A phenylalanine, set beside a methionine in a helix, is the most distinctive residue of this site on a nucleotidyltransferase family protein. The binder is a 65-residue minibinder.

Target sequence: MTIKLDNGKLASIVKQYGVAELYVFGSVARDEALPDSDVDLLYRLKPGATLGMLSRQQLIDDLQHLFGREVSLLSYDSLIRHAQKSRASRMFLEHITPDLIRIV

Starting binder: NREFRTFLRWKAEALRDFRRMAAAIEAAGEGASEEERDDFRETLAELTTLFRYFLDRHLRALRAQ

Here is the predicted structure of the unmutated complex.
Amino acid sequence: MTIKLDNGKLASIVKQYGVAELYVFGSVARDEALPDSDVDLLYRLKPGATLGMLSRQQLIDDLQHLFGREVSLLSYDSLIRHAQKSRASRMFLEHITPDLIRIV
Amino acid sequence: NREFRTFLRWKAEALRDFRRMAAAIEAAGEGASEEERDDFRETLAELTTLFRYFLDRHLRALRAQ
């Protein structure tokens, strides 16, 4: 299942939180999603921006409303940093990187 | 099957990393900075997603048998 959205609305929502880039991965990116599959997302913040725990949850809620699906939201920069010191994070990053699709 | 062995290795690495990080947070206790706590929470989110990802692949591999 491919998610088709108004990219302008999506971009305006995530940029309110300081998000510069948004990617999809997982089953949606591979066009293998089931009707109730989670939408797996990676974000990057603008330089100097921060996203606290409360704001992150609010962003997740907004995205879940927009997509009509459960959303997993991960920081791309954090995953890259963790992959330098964690074999599990590195394996995860290596596995999803070929599937990443930028949607913002 | 090679995909199943790769999945088992990933699961083992993820569990090892989870245990290591959980022990580190417990050892730091109230001494961990807010930045360290946020980083640990982000790492936990990554591992939770990784476990779901591995479960999906594992279930697919079992059904293919």

All structures and outcomes here are computed, and none has been confirmed by experiment.

## Trial 1

Problem: How do R9→Y, E13→I, T43→I and L50→I together affect the binder's recognition of the target?

Solution: Predicted recognition looks essentially the same, so the start remains the best design so far. The start has no reliably modelled position on the target. The variant sets Y9 against target M91, I13 against R87 and A88, I43 against H82 and I50 against F92, but these contacts bring no clear gain.

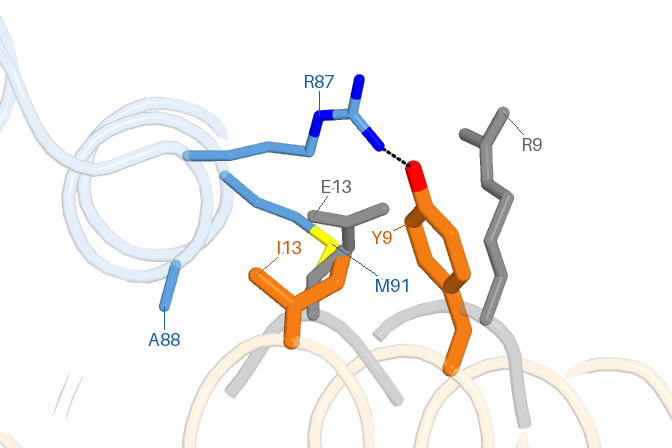
E13→I and R9→Y near target R87, A88 and M91, with old side chains gray, new ones orange and target residues blue. Dashes in these pictures mark polar contacts in a single prediction; only those that persist from model to model count as bonds in the text.

## Trial 2

Problem: Does D17→G, in the binder's first helix, damage the interface?

Solution: No, predicted binding holds, and the start stays. Neither version docks convincingly, so the tie says little about the aspartate's role.

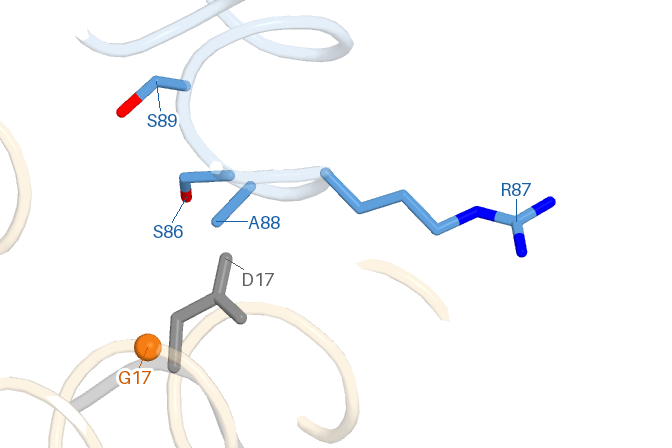
D17→G near target S86, R87, A88 and S89.

## Trial 3

Problem: Does E46→K, in the binder's second helix, hurt or help binding?

Solution: It is predicted to hurt. The charge is reversed, but there are no dependable contacts before or after to explain the loss.

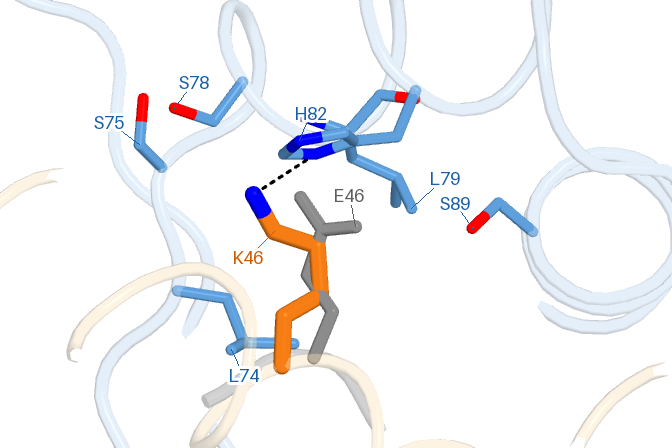
E46→K near target L74, S78, L79 and H82.

## Trial 4

Problem: What happens when the binder carries W10→T, A45→D, T49→F and R52→N?

Solution: Predicted binding deteriorates. The changes span both helices and the placement stays uncertain, so none can be singled out.

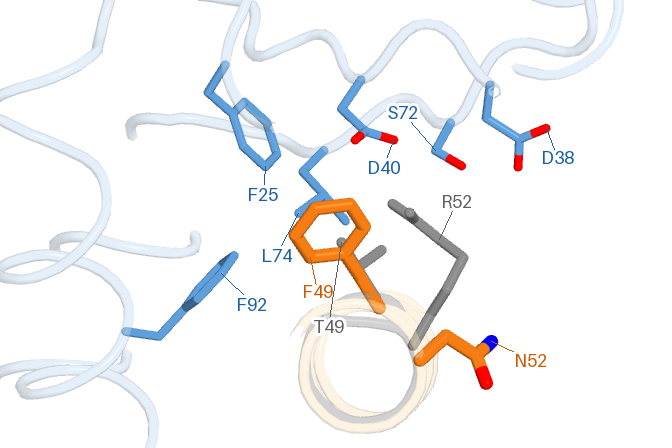
T49→F and R52→N near target F25, D38, D40 and S72.

## Trial 5

Problem: Does R41→F, in the binder's second helix, send binding up, down or leave it flat?

Solution: Flat, by prediction. The new ring rests on target M53, a plausible nonpolar partner, yet the variant does no better than the unplaced start and is set aside.

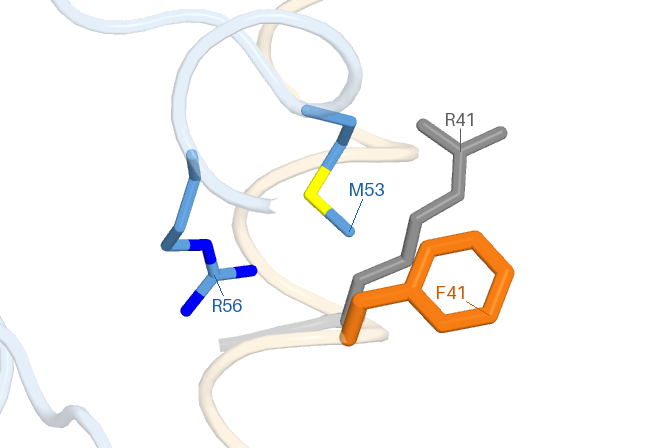
R41→F near target M53 and R56.

## Trial 6

Problem: What does R57→F, in the binder's second helix, do to recognition?

Solution: Computed recognition is about the same, and arginine stays. Neither version settles on the target well enough to show contacts.

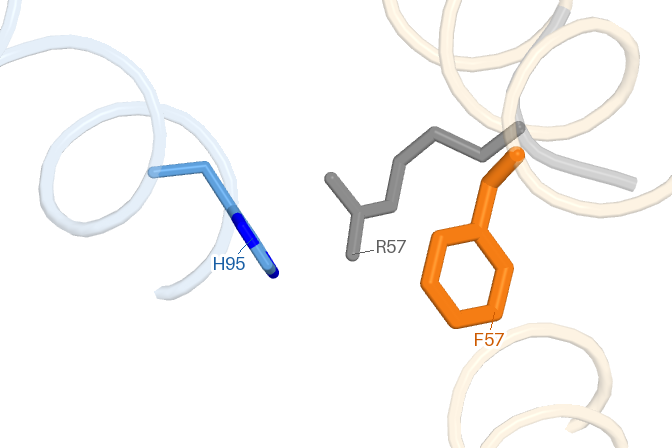
R57→F near target H95.

## Trial 7

Problem: Does the binder change E46→F harm the interface?

Solution: No, it is predicted to benefit binding, giving a new best design so far. The previously unplaced binder now docks with F46 against target L74, S78, L79, H82 and S89. This leucine-lined patch probably suits a nonpolar side chain better than charged glutamate or lysine.

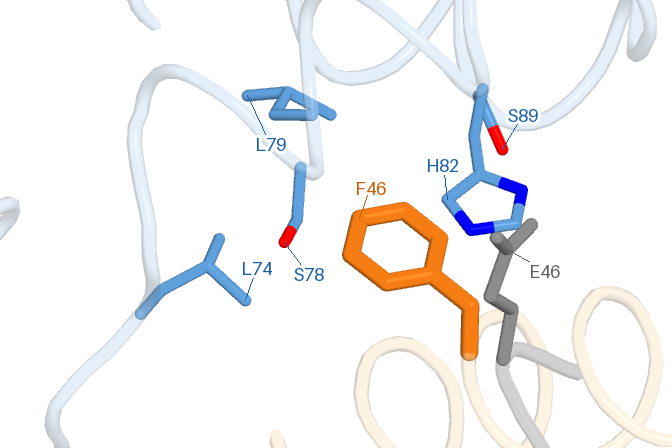
E46→F near target L74, L79 and H82, with the old binder laid onto the new pose.

## Trial 8

Problem: Does F54→L, in the binder's second helix, help or hurt?

Solution: It hurts predicted binding. F54 lies against target F92, whereas the leucine variant has no settled placement. A broad aromatic face may supply packing that leucine cannot.

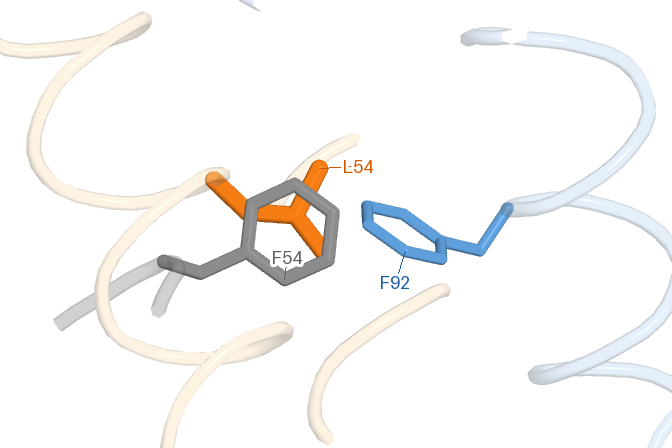
F54→L beside target F92.

## Trial 9

Problem: What happens when R41→F is made in the binder that carries F46?

Solution: Binding is expected to deteriorate. R41 has no steady target partner here, so its contacts do not explain why the docking becomes uncertain. The same change is neutral in trial 5, showing that its effect depends on the surrounding design.

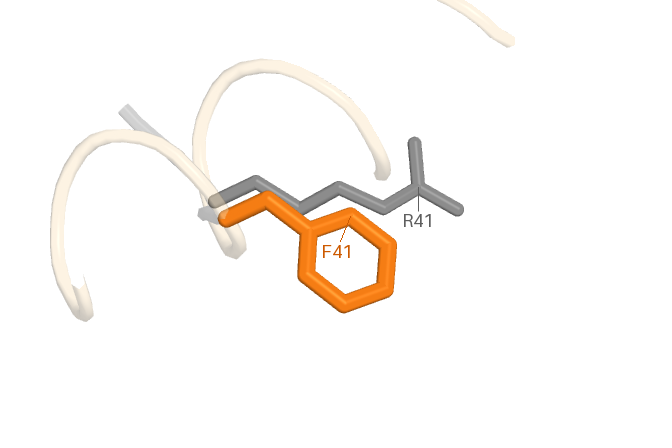
R41→F, with the variant laid onto the earlier pose and no target residue close enough to draw.

## Trial 10

Problem: Up, down or flat: how does D39→T, in the binder's second helix, affect binding?

Solution: Down, in the prediction. D39 forms a salt bridge with target K85. Neutral threonine cannot replace that charge pair, which may be why the variant lacks a reliable position.

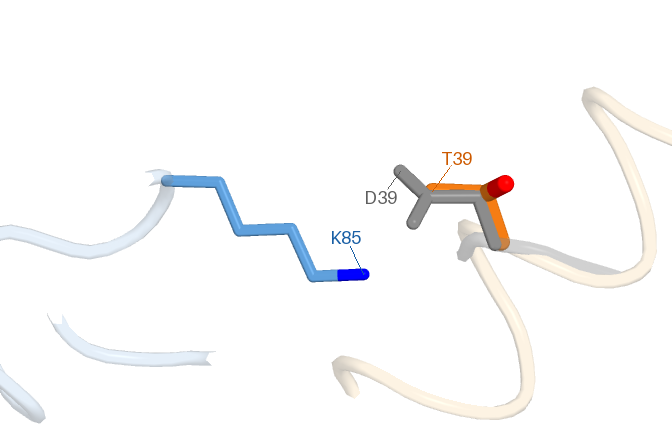
D39→T near target K85, with the variant laid onto the earlier pose.

## Trial 11

Problem: How does D17→Q affect the binder's recognition of the target?

Solution: Predicted recognition suffers greatly. D17 nestles against target S86 and hydrogen-bonds to it and to the backbone of R87 and A88. Glutamine, longer and uncharged, probably fits this arrangement poorly, and the docking becomes unreliable. Glycine's tie in trial 2 comes from a design with no established contacts to lose.

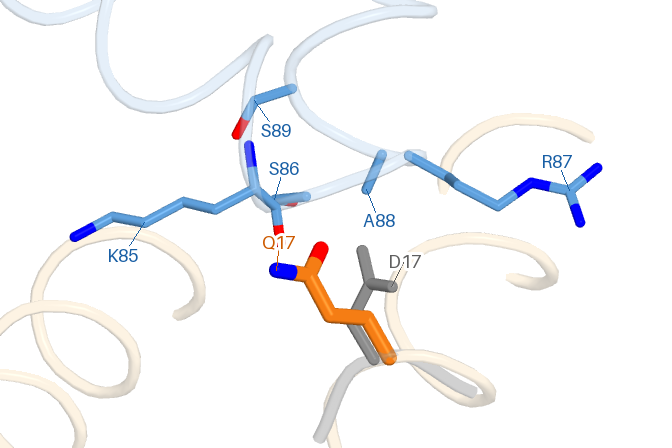
D17→Q near target S86, R87 and A88, with the variant laid onto the earlier pose.

## Trial 12

Problem: Does T6→L, in the binder's first helix, damage the interface?

Solution: Yes, predicted binding suffers. T6 sits against target H95, while the leucine variant cannot be placed with confidence. The larger side chain may crowd that spot.

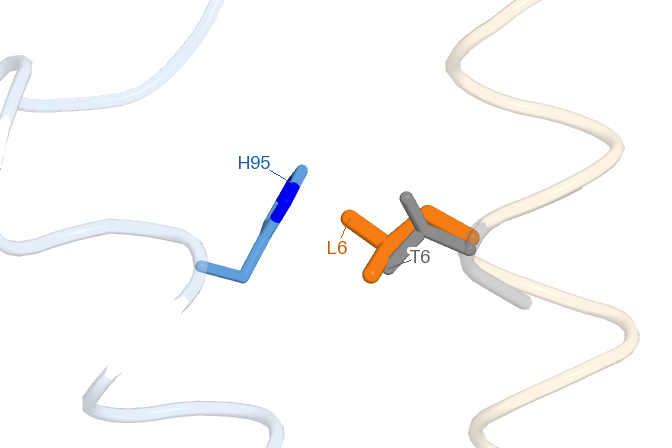
T6→L near target H95, with the variant laid onto the earlier pose.

## Trial 13

Problem: Does L50→A, in the binder's second helix, hurt or help?

Solution: It helps predicted binding greatly, and A50 joins F46 in the best design so far. L50 touches target L74 and F92, while alanine keeps only F92. Elsewhere, binder T49 gains packing against target F25 and a hydrogen bond to S72, and binder D39 gains one to target H82. The smaller side chain probably lets the helix seat better.

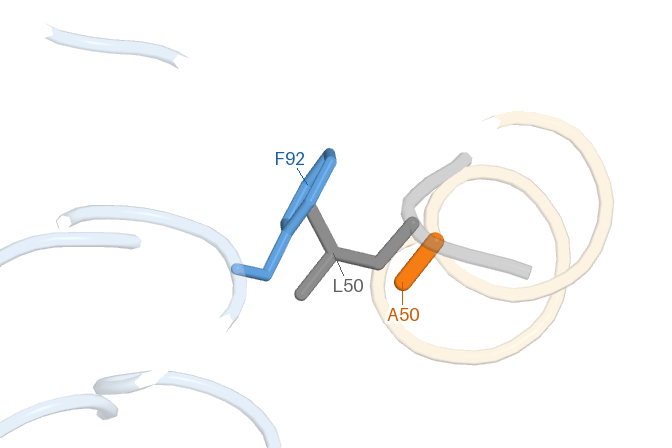
L50→A beside target F92, with the old binder laid onto the new pose.

## Trial 14

Problem: What happens when the binder's first helix carries W10→Y?

Solution: Modelled binding deteriorates. Both rings lie against target A88 and M91, but only tryptophan hydrogen-bonds to the A88 backbone. Losing that bond is the likely cost.

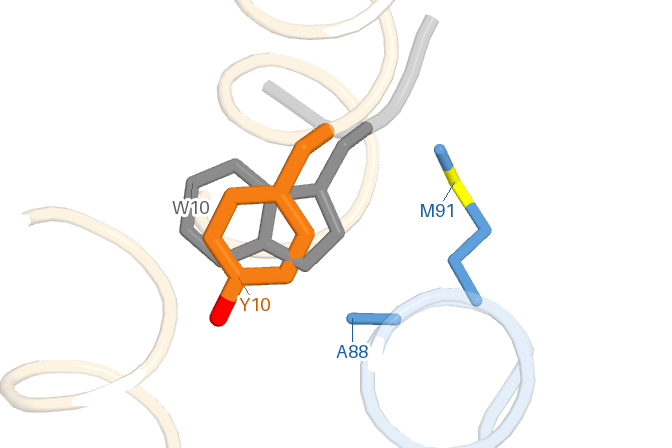
W10→Y near target A88 and M91.

## Trial 15

Problem: Is binding up, down or flat with R9→Y in the binder's first helix?

Solution: Down, as computed. Arginine only grazes target M91 and tyrosine presses against it, so the added contact does not explain the decline.

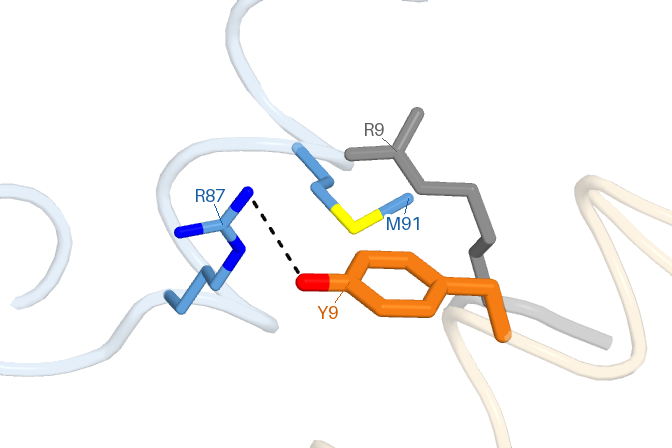
R9→Y near target R87 and M91.

## Trial 16

Problem: What effect does the binder change F46→I have on recognition?

Solution: Predicted recognition improves greatly, and I46 is carried forward. Isoleucine keeps the ring's contacts with target L74, L79 and H82, and trades S78 for S89. Binder E42 now meets target H82, which loses its hydrogen bonds from binder D39 and T43. Binder R52 gains a hydrogen bond to target S72 and stops packing against target D38. A compact, branched side chain seems to fit this nonpolar patch better than a ring.

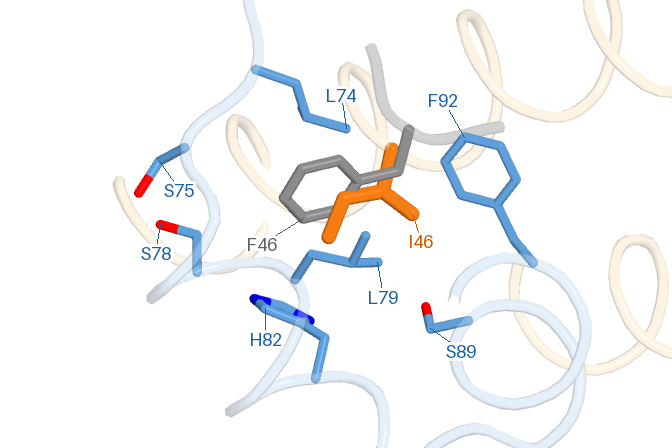
F46→I near target L74, L79, H82 and S89.

## Trial 17

Problem: Do the binder changes W10→Y, K11→F, D38→R and A45→Q together damage the interface?

Solution: No, they are predicted to benefit binding, and all four are kept. In the first helix, Y10 loses the bond to the target's A88 backbone but adds R87 to its packing with A88 and M91. F11 brushes target A88, where lysine has no steady partner. In the second, Q45 leans on target R56, whereas alanine only skims L74. Binder R38, replacing an aspartate with no steady contact, comes near the like charge of target R81.

Binder T6, F7 and F54 also gain contact with target M91, while binder E13 loses its packing with target R87 and A88, and binder D17 its bond to target S86. No single change can take the credit, and W10→Y alone is unfavorable in trial 14.

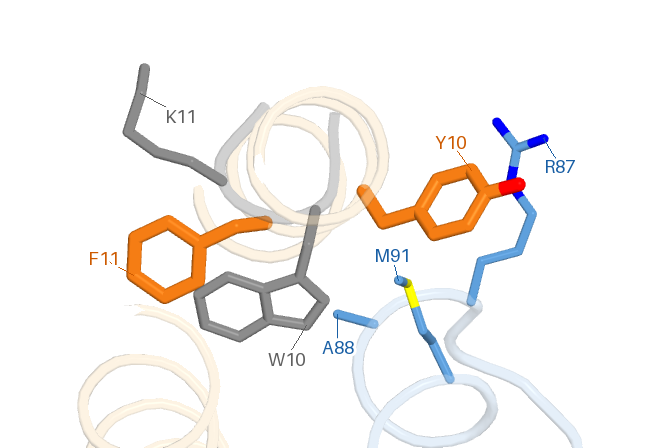
W10→Y and K11→F near target R87, A88 and M91, with the old binder laid onto the new pose.

## The design and its site

The best design overall carries W10→Y, K11→F, D38→R, A45→Q, E46→I and L50→A. It has a confidently modelled interface and is predicted to bind far better than the start.

Final binder: NREFRTFLRYFAEALRDFRRMAAAIEAAGEGASEEERRDFRETLQILTTAFRYFLDRHLRALRAQ

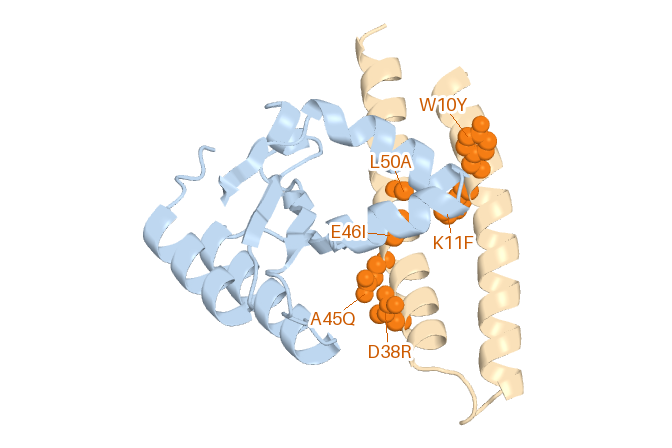
The final complex, with the target pale blue, the binder pale orange and side chains that differ from the start as orange spheres.

The predictions favor a closely fitted nonpolar core on the binder's second helix: branched isoleucine at 46 against target L79 and H82, small alanine at 50 against F92, and an aromatic ring at 54 against M91, F92 and H95. Binder Y53, never varied, extends this core to target I96. On the first helix, T6, F7 and Y10 cover target M91, with threonine preferred to leucine at 6.

Around the core, the modelled interface pairs opposite charges: binder D39 with target K85, E42 with R81, E13 with R87, D56 with R30, and R52 with target D38 and D40. Of these binder residues, only D39 is tested alone.

The predictions disfavor charge at binder position 46, leucine at 50 or 54, tyrosine at 9, threonine in place of D39, and glutamine at 17 while the aspartate there holds the target's backbone. At this site, they favor side chains sized to fit over ones that simply add bulk.